Shaping a nanobody against an HxlR-type protein

The target is a protein with an HxlR-type helix-turn-helix domain. Its binding site spans helices and neighboring loops, where aromatic and aliphatic side chains lie among acidic ones.

Target sequence: MFKFRGNEYPCCASLTMGIIGGKWKTVILFHLMEKTLRYSELRKEMPTVTERTLSLQLKALEEDGLIKRKVYTSKPPLKVEYSLTDFGKTLIPLIRSIVDWGDLVVEKYT

Starting nanobody sequence: QVQLVETGGGLVQPGGSLRLSCTASGFSIRIYIMTWYRQAPGKQRELVAVIGTSNSATNYTDSVRGRFTISRDNTKNMVYLQMNSLKPEDTAVYYCNVMGAESWGQGTQVTVSS

The predicted pose of the binder on its target:
């Protein structure tokens, strides 16, 4: 069993899904592979996600070293930007494959 | 503000064609599964067509398959529904939406009548 951030994983596939799985992490990563975005821009691009959920997803991705957070202001309201780290960029081919497979599901089922 | 606006409806004879447009503002449609629904008077809103992230990733309800084509233009932030060989049964208000969304725009009326 491989231990990572308080969880145990039997294989690399389960480890990967533990890190990027769920409804929103791959969506965030998909947006950030296009460009650096401010928190407010991510909110706008993902109108169906709550602020709490988005913040938790971003924190998890940052803690896993996939995205980096940069604060431009010292006073509220803070201007914060997110981008992929070099390690996070290694996910780009995988994210595209995930999206492509989702499109096959759309073609096969309604 | 997040908004989807449907246009292109009208009155058309049986066998005719219409092209509906859906203009999205306030968000990018790029990653979303987009849909067209329709609602005839006295009936429940029903799914007509669905499109994934590319124009090749489409599906349709049986009653419109072969006659309707859903497409998207992510650079213009638009979704389309090309409706050919229209029948009186296609008469409805047509709505564009993100798959699974709870709120609806005004839609666009399509009326097929001789």
């Amino acid at each position: 069993m491989f231990k990572f951030r308080g969880n145990e994983y039997p294989c690399c596939a389960s480890l990967t899904m533990g890190i990027i799985g769920g409804k929103w992490k791959t969506v965030i990563l998909f947006h950030l592979m296009e460009k650096t975005l401010r928190y407010s821009e991510l909110r706008k691009e993902m109108p169906t996600v709550t602020e709490r959920t988005l913040s938790l997803q971003l924190k998890a991705l940052e803690e896993d070293g996939l995205i980096k957070r940069k604060v431009y202001t010292s006073k509220p309201p803070l201007k914060v930007e997110y981008s992929l780290t070099d390690f996070g960029k290694t996910l780009i081919p995988l994210i595209r494959s995930i999206v492509d497979w989702g499109d096959l599901v759309v073609e096969k089922y309604t | 503000q997040v908004q989807l606006v449907e246009t292109g409806g009208g009155l058309v004879q049986p066998g005719g064609s219409l092209r509906l447009s859906c203009t999205a503002s306030g968000f990018s449609i790029r990653i979303y599964i987009m849909t067209w629904y329709r609602q005839a008077p006295g009936k429940q809103r029903e799914l007509v067509a669905v499109i994934g992230t590319s124009n090749s990733a489409t599906n349709y309800t049986d009653s419109v398959r072969g006659r309707f084509t859903i497409s998207r233009d992510n650079t213009k932030n638009m979704v389309y529904l090309q409706m050919n060989s229209l029948k009186p049964e296609d008469t409805a208000v047509y709505y564009c939406n993100v798959m699974g969304a709870e709120s609806w725009g005004q839609g666009t009326q399509v009326t097929v009548s001789s």

All structures and outcomes here are computed predictions, plausible but untested by experiment. Residues are numbered sequentially along each chain, with no antibody numbering scheme. The starting binder meets the target mainly through two of its binding loops, CDR1 and CDR2. Each round mutates the current lead, the best design so far, and is judged against it.

Round 1 changes phenylalanine 27 to arginine in CDR1 and serine 56 to lysine in CDR2. The phenylalanine rests on target Pro47, while the serine grazes target Glu107. What happens to binding? It likely goes down, and the variant has no reliable placement on the target. Added positive charge might seem to suit an acidic site, but it may not repay the loss of a ring lying against proline.

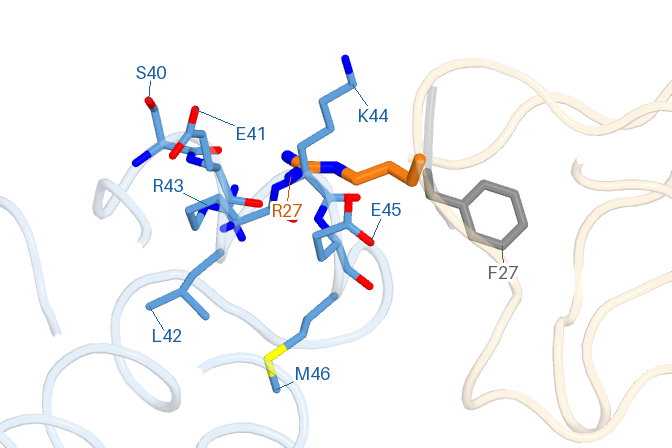
Phenylalanine 27 to arginine is overlaid on the earlier pose near target Lys44 and Glu45, with the old side chain gray, the new one orange and target residues blue. In every panel, a dashed line is a polar contact in that particular model; the description keeps to bonds found in a majority of the models.

Round 2 changes isoleucine 31 to threonine in CDR1 and serine 54 to tyrosine in CDR2. The isoleucine sits against target Val27, Phe30 and His31, and the serine just reaches target Asp103. What does this do to the strength of the complex? It is predicted to weaken it. No clear binding arrangement emerges, perhaps because the smaller, more polar threonine covers the target's aromatic patch poorly.

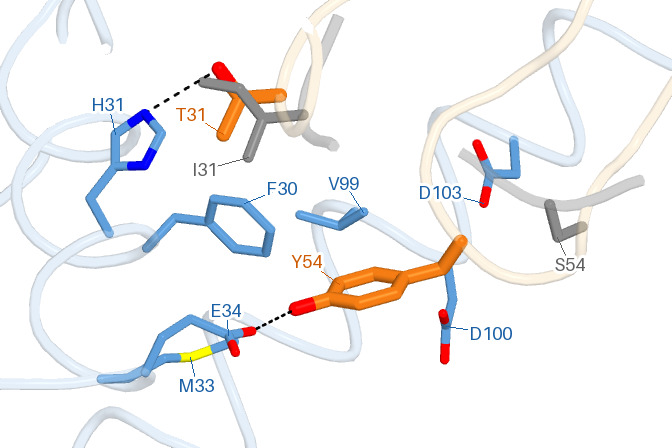
Isoleucine 31 to threonine and serine 54 to tyrosine appear with target Phe30, His31 and Asp103.

Round 3 pairs isoleucine 31 to threonine with asparagine 59 to aspartate in CDR2. The isoleucine covers the same patch, while the asparagine hydrogen-bonds to the backbone of target Glu107 and touches target Thr110. What is the effect on binding? The pair is expected to impair it, leaving the new contacts uncertain. Aspartate cannot donate a side-chain hydrogen bond as asparagine does, and the nearby glutamate may repel it.

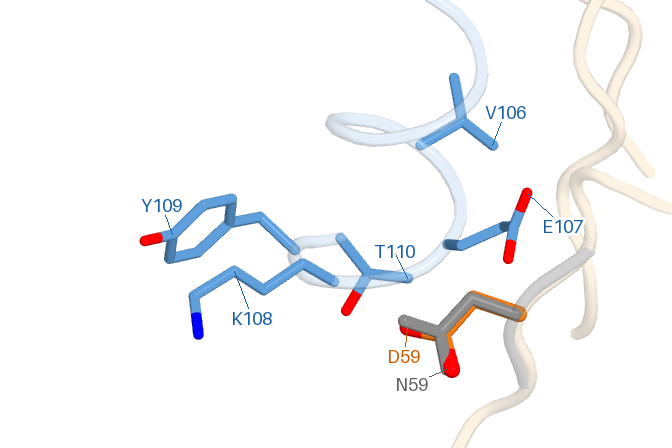
Asparagine 59 to aspartate is overlaid on the earlier pose beside target Glu107 and Thr110.

Round 4 changes serine 28 to aspartate in CDR1 and threonine 58 to aspartate in CDR2. The serine brushes target Glu45, and the threonine brushes target Val106 and Glu107. Is this predicted to strengthen or weaken binding? It is predicted to weaken it. The binder's position becomes uncertain, plausibly because both new negative charges lie near target glutamates.

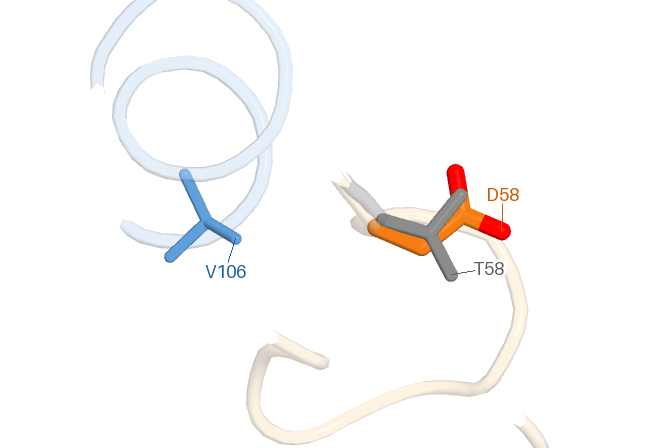
Threonine 58 to aspartate is overlaid on the earlier pose near target Val106.

Round 5 changes alanine 57 to serine in CDR2 and methionine 99 to proline in CDR3. The alanine lies against target Asp103 and Glu107, while the methionine has no lasting contact. Does this hurt or help? Neither, by prediction, so the starting design remains the current lead. The serine touches target Asp103 and hydrogen-bonds to its backbone, and the proline skims target Thr48. The new bond may simply offset reduced contact with target Glu107.

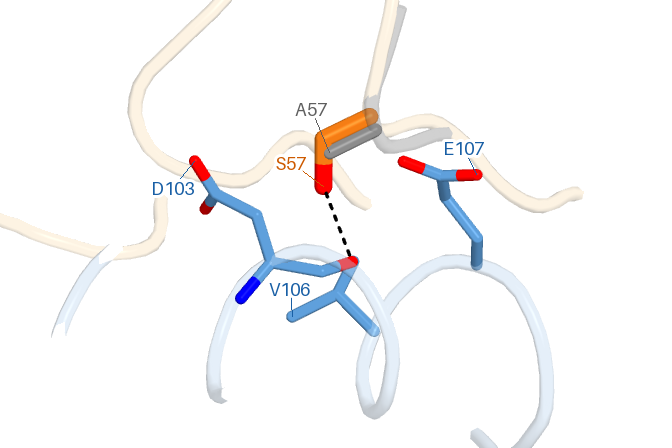
Alanine 57 to serine appears with target Asp103, Val106 and Glu107.

Round 6 changes threonine 53 to asparagine and serine 54 to asparagine, both in CDR2. The threonine touches target Val99 and hydrogen-bonds through backbone and side chain to target Asp103, which the serine only grazes. Do we lose affinity? Yes, predicted affinity falls, and no dependable complex is modelled. Asparagine lacks threonine's methyl group and may be a poorer partner for the valine.

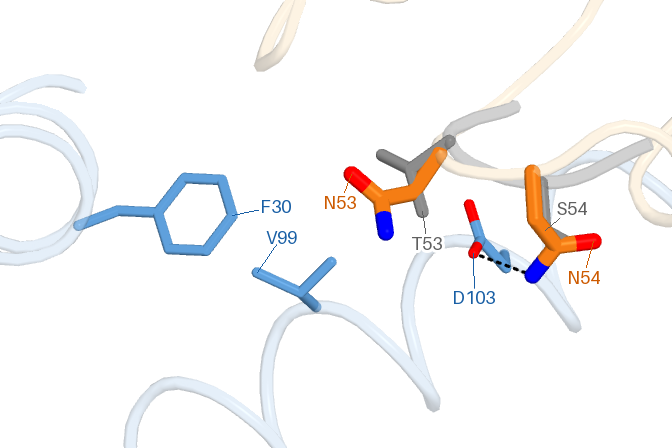
Threonine 53 to asparagine and serine 54 to asparagine appear with target Phe30, Val99 and Asp103.

Round 7 changes serine 28 to glycine and threonine 58 to isoleucine, replacing light contacts with target Glu45 and with target Val106 and Glu107, respectively. What happens to binding? It likely goes down. There is no trustworthy structure to explain why, though glycine may loosen CDR1.

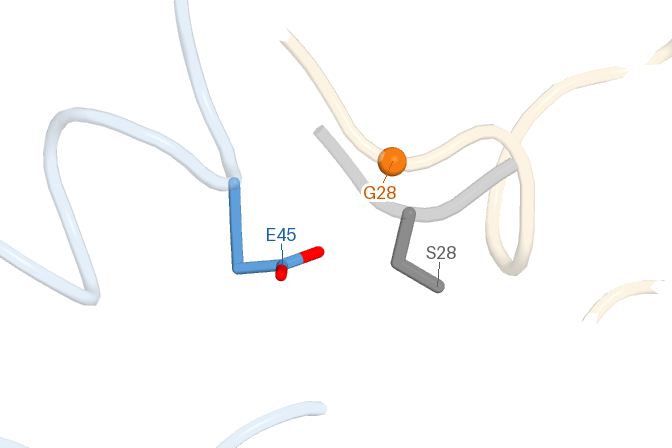
Serine 28 to glycine appears beside target Glu45.

Round 8 changes valine 50 to aspartate and threonine 58 to leucine in CDR2. The valine presses against target Val106, and the threonine lightly meets target Val106 and Glu107. What does this do to the complex? It is expected to weaken it, and the binder finds no settled position. A likely cost is putting a charge where two nonpolar side chains meet.

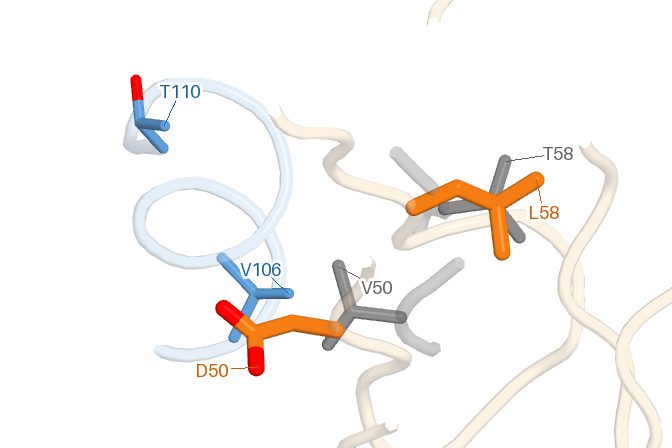
Valine 50 to aspartate and threonine 58 to leucine appear with target Val106 and Thr110.

Round 9 changes serine 28 to isoleucine and serine 54 to arginine. These serines make glancing contact with target Glu45 and Asp103, respectively. How does binding respond? It is predicted to suffer, with no reliable contacts to inspect. Both replacements are much larger than serine and may fit poorly, even though arginine complements the local charge.

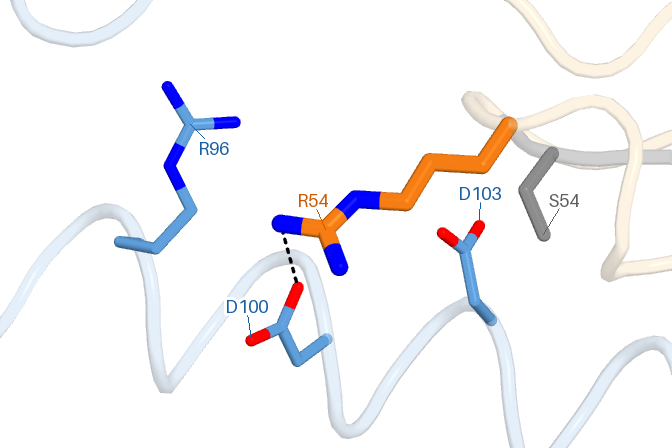
Serine 54 to arginine appears with target Arg96, Asp100 and Asp103.

Round 10 changes serine 56 to methionine and alanine 57 to lysine in CDR2. The serine skims target Glu107, and the alanine tucks against target Asp103 and Glu107. Is binding predicted to be stronger or weaker? Weaker, and the modelled arrangement is uncertain. Since serine seems tolerated at binder position 57, the space there may suit only small side chains.

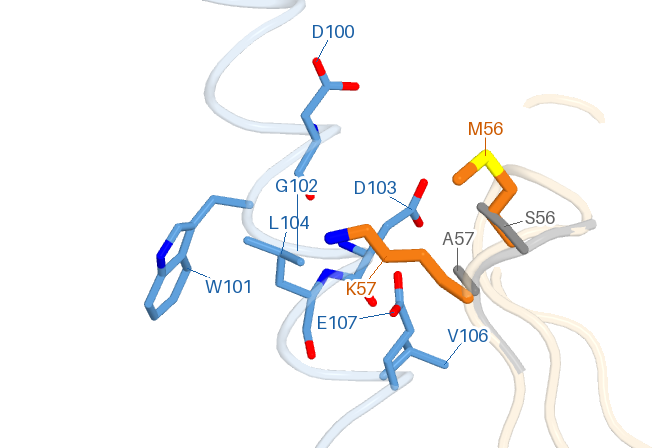
Alanine 57 to lysine and serine 56 to methionine are overlaid on the earlier pose near target Asp103 and Glu107.

Round 11 changes tyrosine 32 to tryptophan in CDR1 and threonine 53 to phenylalanine in CDR2. The tyrosine touches target Pro47 and hydrogen-bonds to the backbone of target Glu45, while the threonine meets target Val99 and bonds to target Asp103. Does this hurt or help? It helps predicted binding, and the variant becomes the current lead.

The tryptophan reaches target Trp24 and Met46. The phenylalanine lies against target Phe30 and Val99 and keeps the backbone hydrogen bond to target Asp103, which now also bonds to the backbone of binder Ser54. The larger rings probably bury more nonpolar surface, though neither mutation can take the credit alone.

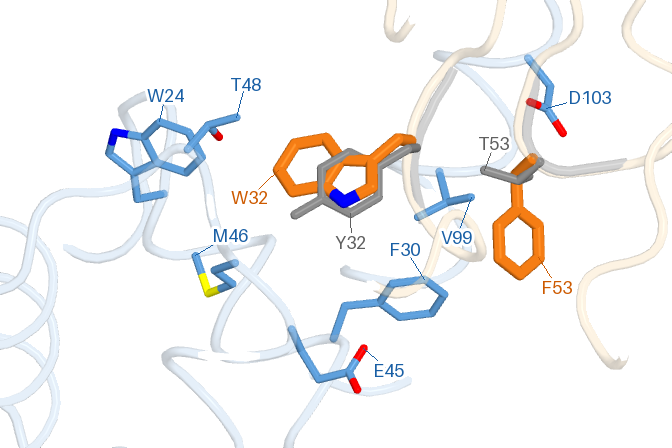
Tyrosine 32 to tryptophan and threonine 53 to phenylalanine appear with target Trp24, Phe30, Met46 and Val99.

Round 12 changes tryptophan 32 to tyrosine and alanine 57 to serine. The tryptophan contacts target Trp24 and Met46, and the alanine contacts target Asp103 and Glu107. Do we lose affinity? Yes, predicted affinity falls sharply, and the binder can no longer be placed with confidence. The same serine appears harmless in round 5, so losing the broad tryptophan ring is the likelier cause.

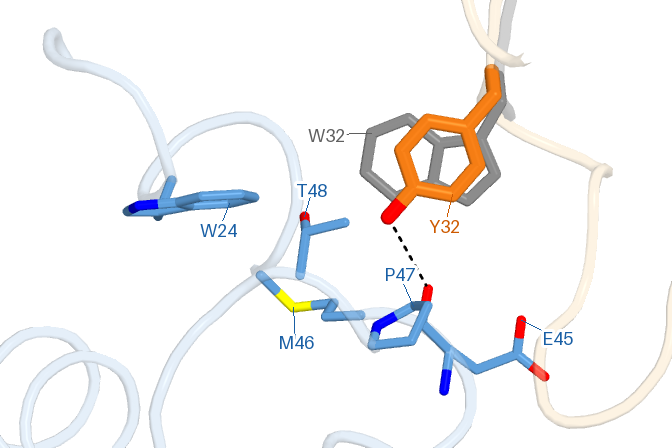
Tryptophan 32 to tyrosine appears with target Trp24, Met46 and Pro47.

Round 13 changes glycine 26 to aspartate and isoleucine 31 to tyrosine in CDR1. The glycine just reaches target Lys44, and the isoleucine rests on target Phe30 and His31. What happens to binding? It likely goes up a great deal, and both mutations join the current lead.

The tyrosine keeps those aromatic neighbors and also touches and hydrogen-bonds to target Glu34, while the aspartate only brushes target Lys44 and Glu45. Nearby, binder Phe27 gains contact with target Glu45, binder Ser28 hydrogen-bonds to that glutamate, and binder Trp32 meets target His31. A ring with a polar tip may suit this boundary between aromatic and acidic surface, helping the whole loop settle.

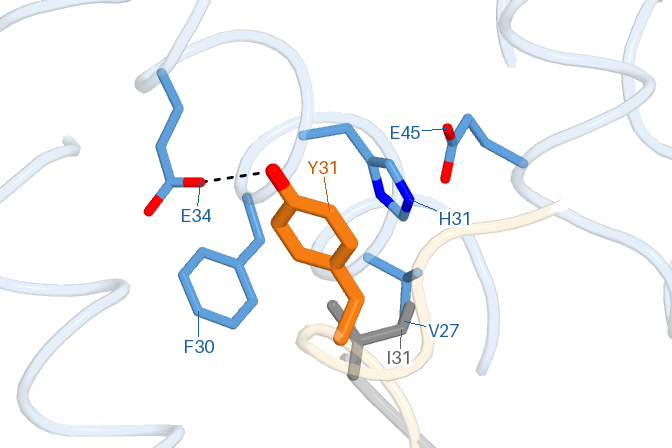
Isoleucine 31 to tyrosine appears with target Phe30, His31 and Glu34.

Round 14 changes tyrosine 31 to isoleucine and tryptophan 32 to tyrosine. Binder Tyr31 spans target Phe30, His31 and Glu34. Binder Trp32 by now touches target Trp24, Val27, His31, Met46 and Pro47 and bonds to the backbone of target Glu45. What does this do to the complex? It is predicted to weaken it greatly. The isoleucine covers target Val27, Phe30 and His31 but misses Glu34. The new tyrosine holds target Glu45 and Pro47 but loses the tryptophan's other partners, suggesting that reach matters here.

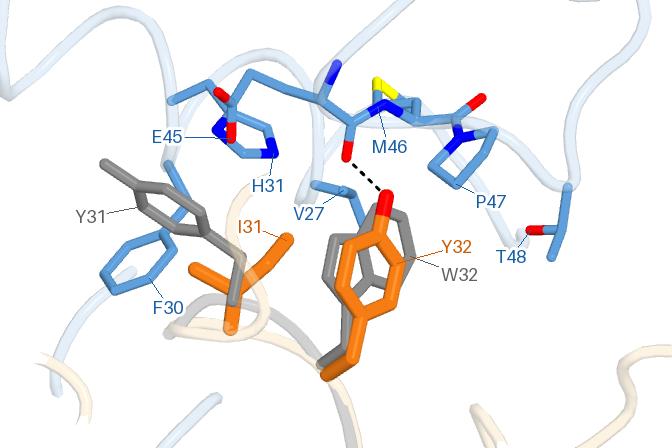
Tryptophan 32 to tyrosine and tyrosine 31 to isoleucine appear with target Phe30, His31, Glu45 and Pro47.

Round 15 changes arginine 30 to lysine in CDR1 and valine 98 to leucine in CDR3. The arginine lies against target Glu34 and forms a salt bridge with it, and the valine touches target Thr48. What is the effect on binding? The pair is expected to improve it, and both are carried forward. Lysine keeps the salt bridge and leucine keeps the threonine contact, while binder Trp32 loses its contact with target Pro47. These contacts do not explain the gain.

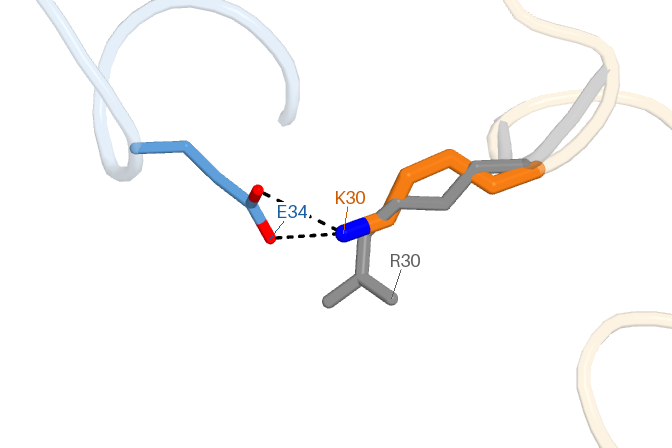
Arginine 30 to lysine appears beside target Glu34.

Round 16 changes tyrosine 31 to lysine in CDR1 and isoleucine 51 to valine in CDR2. The tyrosine covers target Phe30, His31 and Glu34, and the isoleucine grazes target Val106. Is this predicted to strengthen or weaken binding? It is predicted to weaken it greatly. Lysine meets the same residues and forms a salt bridge with target Glu34, and valine keeps the light contact, but binder Phe27 and Ser28 lose their hold on target Glu45. A charge pair apparently cannot replace the ring's support of the loop.

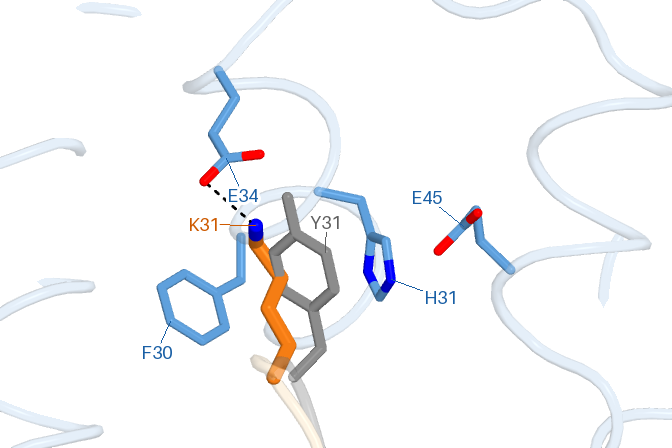
Tyrosine 31 to lysine appears with target Phe30, His31, Glu34 and Glu45.

Round 17 changes tyrosine 31 to isoleucine in CDR1 and glutamate 102 to serine in CDR3. The tyrosine lies across target Phe30, His31 and Glu34, while the glutamate has no stable target partner. Does this hurt or help? It hurts predicted binding badly. Isoleucine keeps target Phe30 and His31 but falls short of Glu34. Binder Ser28 loses its bond to target Glu45, and binder Trp32 trades target Val27 for Pro47. The new serine also lacks a partner, so the missing tyrosine is the probable cause.

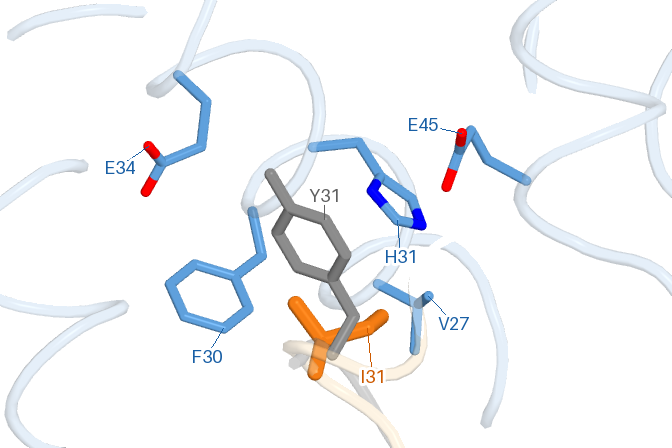
Tyrosine 31 to isoleucine appears with target Val27, Phe30, His31 and Glu34.

Round 18 changes lysine 30 to arginine and tyrosine 31 to asparagine. The lysine pairs with target Glu34, and the tyrosine contacts target Phe30, His31 and Glu34. Do we lose affinity? Yes, predicted affinity falls steeply, and no convincing complex emerges. Asparagine is probably too short and polar to stand in for the ring, though the arginine may contribute.

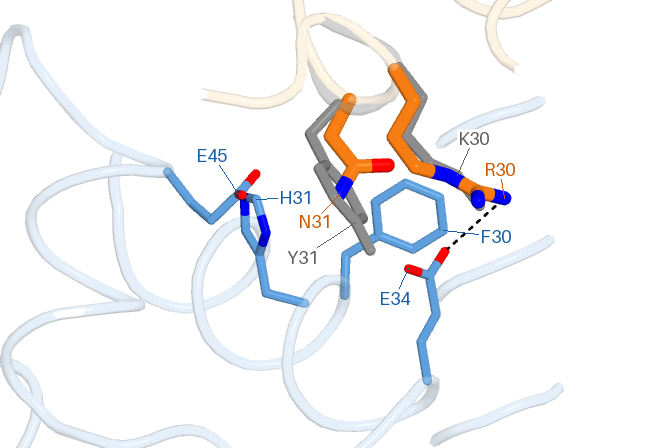
Tyrosine 31 to asparagine and lysine 30 to arginine appear with target Phe30, His31 and Glu34.

The best design overall comes from round 15. It carries glycine 26 to aspartate, arginine 30 to lysine, isoleucine 31 to tyrosine, tyrosine 32 to tryptophan, threonine 53 to phenylalanine and valine 98 to leucine. It is predicted to bind far better than the start, with a confidently modelled interface.

Final sequence: QVQLVETGGGLVQPGGSLRLSCTASDFSIKYWIMTWYRQAPGKQRELVAVIGFSNSATNYTDSVRGRFTISRDNTKNMVYLQMNSLKPEDTAVYYCNLMGAESWGQGTQVTVSS

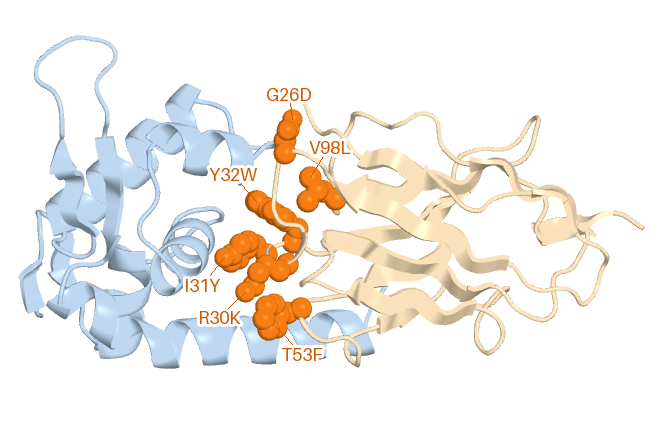
The whole final complex shows the target in pale blue and the binder in pale orange, with side chains that differ from the start as orange spheres.

What does this target want from a binder? The predictions favor large aromatic side chains at the center of the interface, though every mutation comes paired and individual roles remain inferences. Binder Tyr31 spans target Phe30, His31 and Glu34, binder Trp32 fits among target Trp24, Val27, His31 and Met46, and binder Phe53 covers target Phe30 and Val99.

Around these rings, the favored binder has Lys30 pairing with target Glu34, Phe27 against target Pro47, and Leu98 against target Thr48. Its small Ser28 and Ser54 hydrogen-bond to target Glu45 and Asp103, respectively. Its nonpolar Ile33 and Val50 cover target Val106, its position 57 stays small, and its Asn59 bonds to the target's backbone.

The predictions disfavor nonaromatic residues at binder position 31 and a smaller ring at 32. They also go against the variants with aspartate at 28, 50, 58 or 59, or with long side chains at 54, 56 or 57. Despite the site's acidic residues, no variant with added positive charge is predicted to bind better, so the modelled advantage seems to lie in fitting rings to the surface while keeping the surrounding hydrogen bonds.